# Fitting an antibody to an ABM domain protein

The surface our antibody covers is largely helical, bordered by a loop and a stretch of strand, and it mixes charged side chains with hydrophobic ones. It belongs to an ABM domain-containing protein from Alphaproteobacteria.

Here is the target: MILIEGTVRIPPANLEKARGVMEQMIRASRAEAGCIDYAYSVDVLDPGLIRVNERWESREALAAHFKTAHMATWRSFFPELGITDRSLRLYEADPEPI

And here is the starting antibody Fv: VH: EVQLQESGPSLVKPSQTLSLTCSVTGDSVTDDLWNWIRKFPGNKLEYMGYIDYDGQTNYNPSLKSRISITRDTSKNQYYLQLNSVTTEDTATYYCARGNIVYSLDYWGQGTTLTVSS VL: DVLMTQTPLSLPVSLGDQASISCRSSQSRSKRNSFNRYEWYLQKPGQSPKLLIYKVSNRFSGVPDRFSGSGSGTDFTLKISRVEAEDLGVYYCFQESLEQFTFGAGTKLELK

The predicted pose of the binder on its target:
């Protein structure tokens, strides 16, 4: 299983205008083959910090995700939305329940 | 088909800056990972660094003070700059593509660069 | 600081021999990382390096089945079941760990 975790920054004033684009990206990504989970969350202590969490069955599924039209559309909004400071990590691991 | 082609000078003087270009066809430098590798006399390979689809870079720590990798998305090119070169930087320089599945699946033909007075 | 120890550095063979090349990584595998980016490359004379094996044991497209990769932890092996003339050149192991990329020193596969 592939886990992607990390953060991006957005000016808090732009969160409302980003809502529709983020929703479209999340829904399209969750419909992809090999997507286990896909989520963006706003940090409760830092409203300009979006936490990214993704789970994929394989590196091949993740590679296909990077080539999708909805990924290209999402990236095209980054200048307008002021999205910066992408900091993501990839982990290969099997989850254990706590 | 993805193709990469290195270009630049074949000779650079010590203390100068080495600058190389990689021209890419069949893929976009805004997708995937775009790498620089060099091969020294004696067949040792050294991984130098990459620029990713977001324009973020990752450098070999041994080169971090001297290396810069940049791109021009309108020309579909990416670049290597290495400052303060010495004769020990004499090598064949390769550009190469990678992605999340394959680290270096397409390579340029290489360009030999000599650092000499 | 990741080191890749590749052995042997030179491997003289006759055509038809089995060949075996070993690579050891100095970095302990993280409990979260398994079988990430252990790859093998071949550079034939006058050519650029080419990917042979990715993800420890998977053959890249067009690579003959006489090539096989194996290993776990820090120890990895490339085997050639029957060496052909087109297999001659320098073999490199390659690792990505914690966003550091490292080649082995190379093994020159050459005729006796």

Every structure is a prediction, and every effect on binding is computed from those structures, not measured. Numbering runs sequentially along each chain. Antibody residues are marked heavy-chain or light-chain, and each round edits the best design so far, the incumbent.

## Round 1

We begin with heavy-chain D52S and light-chain R32E and R37S. The first two positions have no regular partner, while light-chain R37 sits near the like-charged target R59.

This variant is thought to be less able to bind the target. Easing a repulsion sounds helpful, but the complex cannot be placed reliably, so contacts offer no explanation. We keep the starting design.

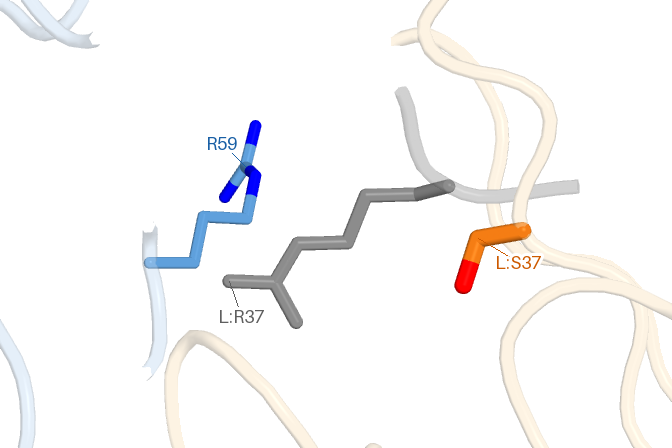
Light-chain R37S beside target R59, with the old side chain gray, the new one orange and the target blue. Dashes in these pictures mark polar contacts in a single prediction; only those that persist from model to model count as bonds in the text.

## Round 2

Next comes heavy-chain D54W, in CDR-H2. The aspartate rests against target R86 and forms a salt bridge with it.

Relative to the incumbent, this makes a better predicted binder. The tryptophan still touches target R86 and also reaches F66, M71, R75 and F78. Heavy-chain Y53 now meets target F66 and light-chain F35 meets target E92, although heavy-chain D31 loses its bridge to target K67. Covering this hydrophobic patch with a broad ring probably outweighs the lost charge pairs. We carry the edit forward.

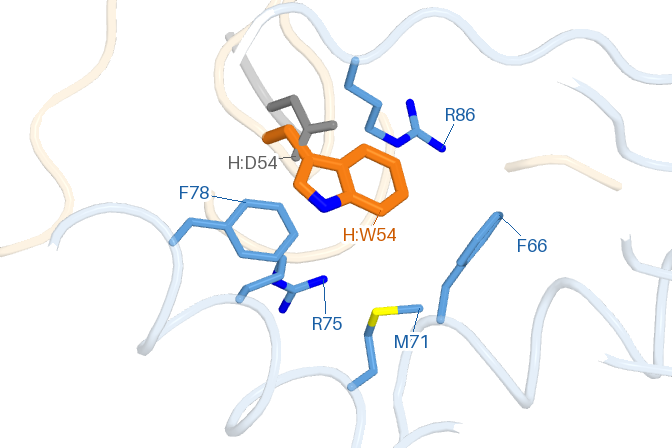
Heavy-chain D54W among target F66, M71, R75, F78 and R86.

## Round 3

Now take heavy-chain D31G and V101P. The aspartate currently pairs with target R75, and the valine, in CDR-H3, lies against target R59 and E60.

Versus the incumbent, the pair is predicted to bind far worse, and we drop it. No trustworthy arrangement of the complex emerges. Glycine removes a charge and loosens the backbone, while proline restricts it, so either could disturb a contact loop.

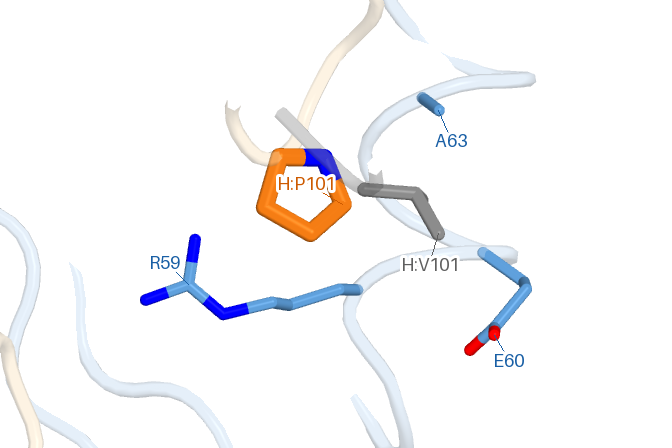
Heavy-chain V101P, laid onto the earlier design's pose, near target R59, E60 and A63.

## Round 4

Here heavy-chain W54S joins light-chain N33P and Y54S. The tryptophan covers the patch around target M71, the asparagine has no lasting contact, and the framework tyrosine grazes target E60.

If we apply these edits, predicted binding goes down. Heavy-chain S54 only brushes target R86, heavy-chain Y53 trades target F66 for R86, and neither new light-chain residue engages. Uncovering the patch is the likeliest cause, and the incumbent stays.

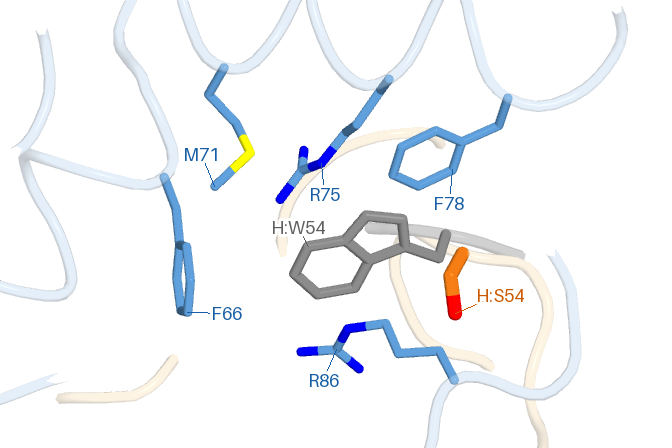
Heavy-chain W54S with target F66, M71, R75, F78 and R86.

## Round 5

Consider heavy-chain I100V with light-chain R29Y and R32K. The isoleucine touches target R59, L62, A63 and F66, and its backbone hydrogen-bonds to R59. Neither arginine holds a contact.

With these edits, the incumbent is outperformed in the prediction, and we adopt all three. The valine keeps the backbone bond and leans on target L62 and A63, while heavy-chain Q56 settles against target R86. The edited light-chain positions remain unengaged. A smaller side chain may seat more easily against the helix, but its contribution is not isolated.

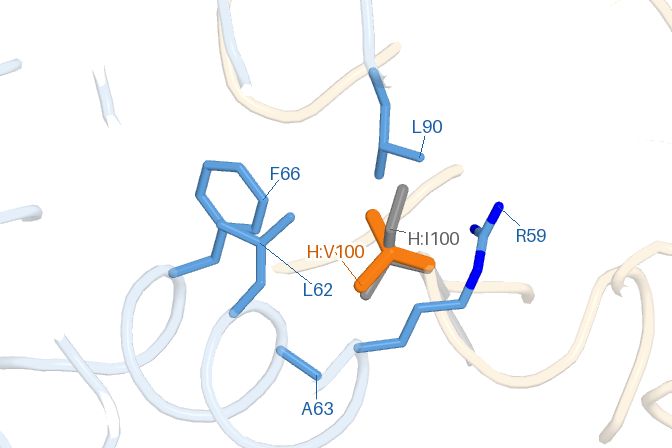
Heavy-chain I100V with target R59, L62, A63, F66 and L90.

## Round 6

This round restores three starting residues through heavy-chain W54D and V100I and light-chain K32R. The tryptophan touches target M71, R75, F78 and R86, the valine rests on target L62 and A63, and the lysine is unpartnered.

The combination is expected to weaken binding, so we leave it. The aspartate recovers its bridge to target R86, the isoleucine adds packing with target R59 and L90, and the arginine stays free. Those gains apparently cannot replace the tryptophan's coverage.

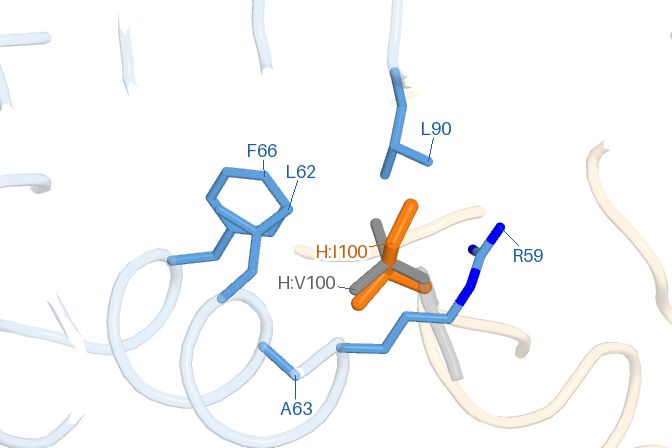
Heavy-chain V100I with target R59, L62, A63, F66 and L90.

## Round 7

Now we combine heavy-chain D32S and V100I with light-chain R37E. The aspartate bridges to target K67, the valine sits on target L62 and A63, and the arginine presses against target R59.

This variant is thought to be less able to bind, and the incumbent stands. The serine offers target K67 a hydrogen bond in place of a salt bridge, and the isoleucine adds packing on target R59. The glutamate lands near target E92, so reversing the charge may simply exchange one repulsion for another.

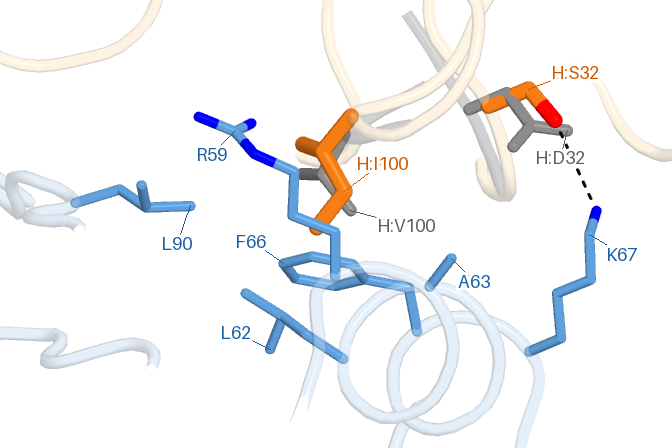
Heavy-chain V100I and D32S with target R59, L62, A63 and K67.

## Round 8

Let's turn to light-chain N36R and R37H, in CDR-L1. The asparagine hydrogen-bonds to target E92, and the arginine lies against target R59.

Relative to the incumbent, these make a roughly equivalent predicted binder, and we keep neither. The histidine disengages, but the new arginine takes its turn beside target R59. Light-chain K55 also approaches that residue, switching its bridge from target E60 to E92. The crowding of positive charge seems merely rearranged.

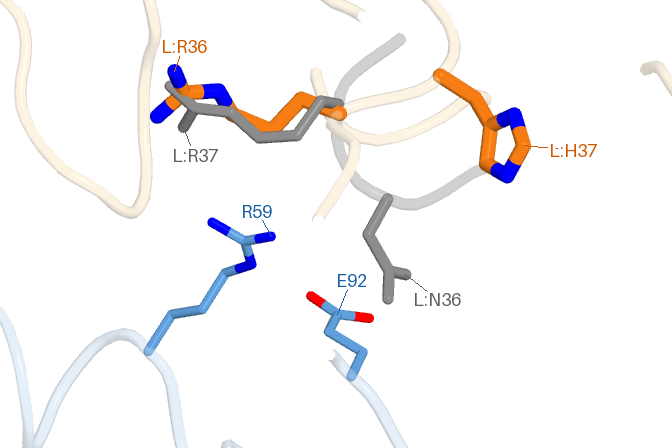
Light-chain N36R and R37H near target R59 and E92.

## Round 9

Next are heavy-chain T30V and D31S, with light-chain S97I. The threonine makes a backbone hydrogen bond to target R75, the aspartate pairs with that same arginine, and the light-chain serine has no partner.

If we apply these, modelled binding goes up, and all three enter the incumbent. The valine keeps the backbone bond and adds packing against target R75. Heavy-chain S31 touches and hydrogen-bonds to target K67, and heavy-chain W54 regains target F66. The isoleucine stays unengaged, and light-chain K55 loses its bridge to target E60. A closer fit of CDR-H1 plausibly repays the lost charge pairs, though the credit belongs to the group.

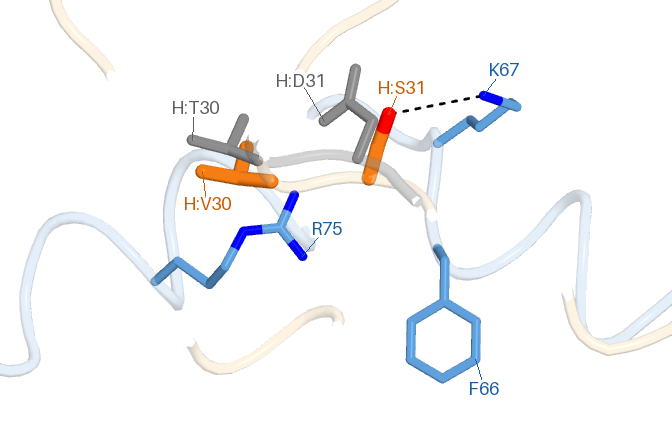
Heavy-chain D31S and T30V with target F66, K67 and R75.

## Round 10

Light-chain S34G removes a side chain that just skims target R59 and E92.

Versus the incumbent, it is predicted to bind about equally well. Those faint contacts disappear, suggesting they contribute little. We retain the serine.

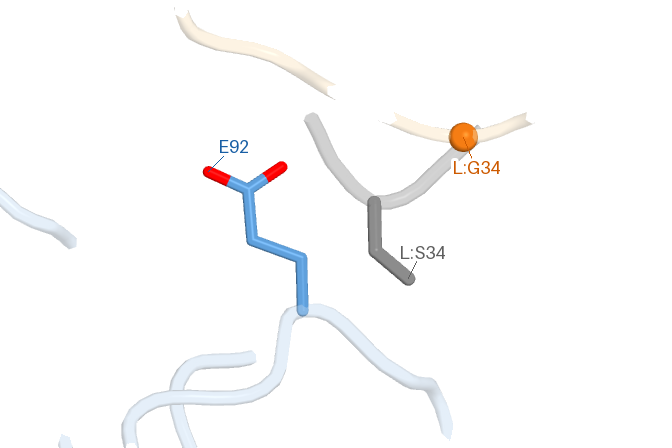
Light-chain S34G near target E92.

## Round 11

Light-chain N36M replaces the asparagine that hydrogen-bonds to target E92.

With this edit, the incumbent is approximately matched in predicted binding. Methionine lies against the same glutamate, so packing may compensate for the lost bond. The asparagine stays.

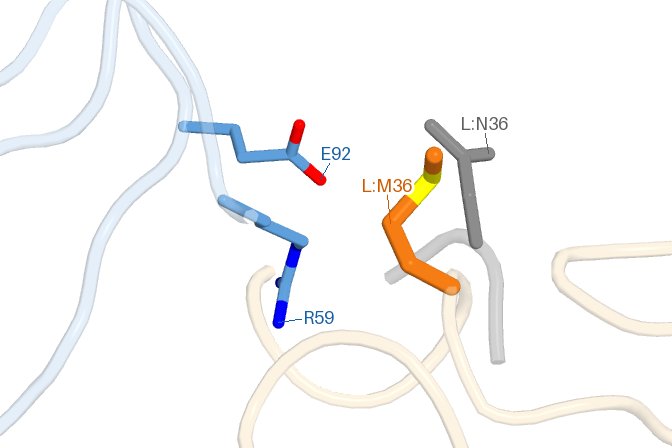
Light-chain N36M near target R59 and E92.

## Round 12

Now try heavy-chain Y53R with light-chain E99K. The tyrosine rests on target F66, and the glutamate bridges to target R89.

These edits are expected to weaken binding, and we discard them. The arginine still reaches target F66, but neighbouring heavy-chain W54 loses target F66 and M71, and the lysine finds no partner. Either the disturbed patch or the broken bridge could be responsible.

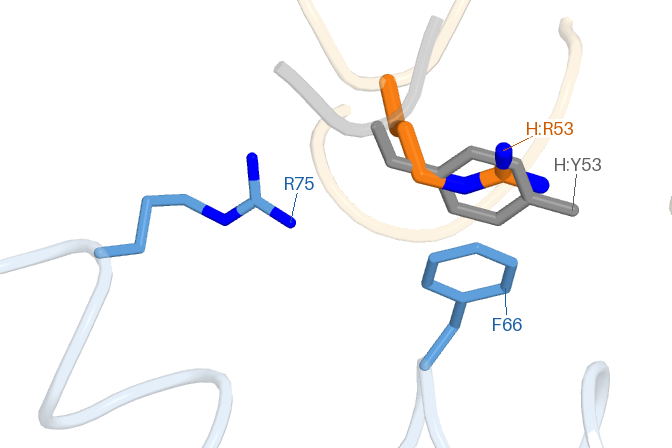
Heavy-chain Y53R with target F66 and R75.

## Round 13

Heavy-chain W34F and light-chain K31R are conservative edits in CDR-H1 and CDR-L1. Neither old residue consistently touches the target.

This variant is thought to be better able to bind, and it becomes the incumbent. Neither new residue engages either, so contacts do not explain the gain. An indirect effect on loop shape is possible.

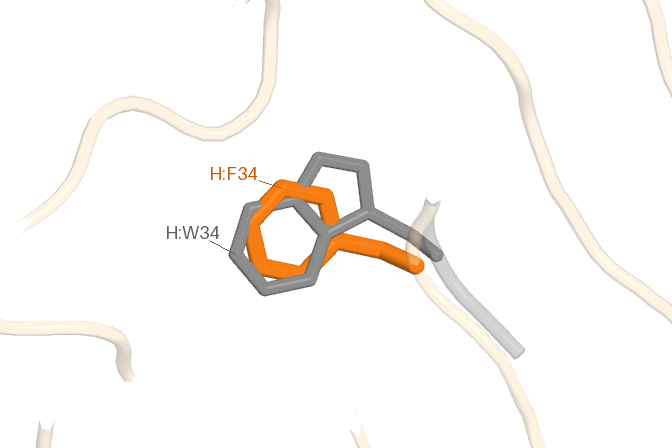
Heavy-chain W34F, with no target residue close enough to draw.

## Round 14

Here we have heavy-chain D27G and V30I. The aspartate pairs with target K67, while the valine meets target R75 through packing and a backbone hydrogen bond.

Relative to the incumbent, these make a poorer predicted binder. Isoleucine preserves the valine's contacts, but target K67 loses both that salt bridge and its hydrogen bond with heavy-chain S31. That points toward the glycine as the likelier cause, and we keep the incumbent.

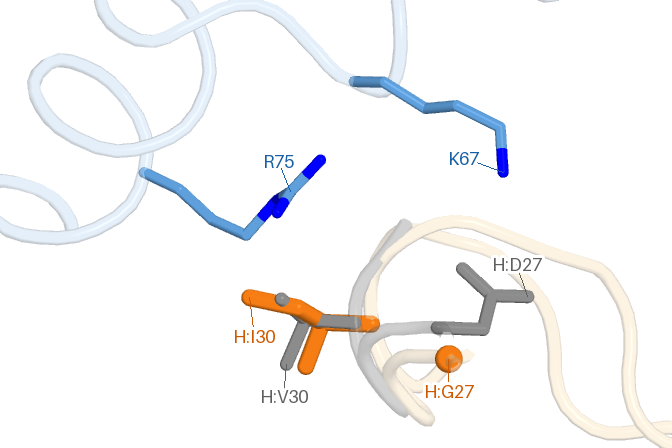
Heavy-chain V30I and D27G with target K67 and R75.

## Round 15

Light-chain N33H changes an asparagine in glancing contact with target L90.

Versus the incumbent, it binds about equally well in the model. The histidine makes no persistent contact, so the position appears peripheral. We keep the asparagine.

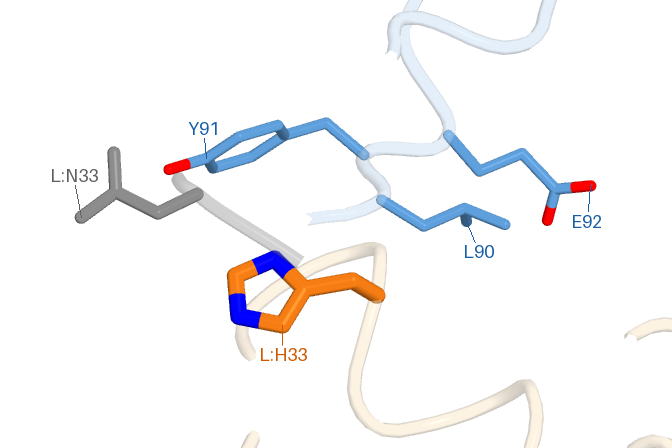
Light-chain N33H near target L90, Y91 and E92, with the old binder laid onto the new pose.

## What this target wants

The best design is the incumbent from round 13, confidently modelled and predicted to bind far better than the start. It carries heavy-chain T30V, D31S, W34F, D54W and I100V, and light-chain R29Y, K31R, R32K and S97I.

Here is its sequence: VH: EVQLQESGPSLVKPSQTLSLTCSVTGDSVVSDLFNWIRKFPGNKLEYMGYIDYWGQTNYNPSLKSRISITRDTSKNQYYLQLNSVTTEDTATYYCARGNVVYSLDYWGQGTTLTVSS VL: DVLMTQTPLSLPVSLGDQASISCRSSQSYSRKNSFNRYEWYLQKPGQSPKLLIYKVSNRFSGVPDRFSGSGSGTDFTLKISRVEAEDLGVYYCFQEILEQFTFGAGTKLELK

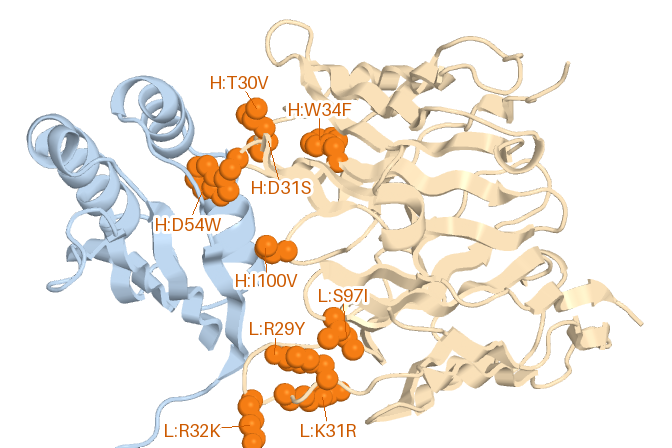
The whole final complex, with the target pale blue, the binder pale orange and side chains that differ from the start as orange spheres.

The predictions favor an interface carried by the heavy chain. The clearest preference is a large aromatic at heavy-chain 54, covering target F66, M71, F78 and R86, flanked by heavy-chain Y53 and Q56. The favored design also surrounds target K67 with acids at heavy-chain 27 and 32 and a small polar residue at 31. Compact valines sit at heavy-chain 30, against target R75, and at heavy-chain 100 and 101, against the helix bearing target R59. Most of these preferences are inferred from grouped edits.

With that caution, the predictions argue against shrinking heavy-chain 54, stripping the acids from heavy-chain 27 or 32, combining glycine at heavy-chain 31 with proline at 101, or making heavy-chain 53 and light-chain 99 both positive. Light-chain 33, 34 and 36 tolerate the single edits tried there, with little predicted gain.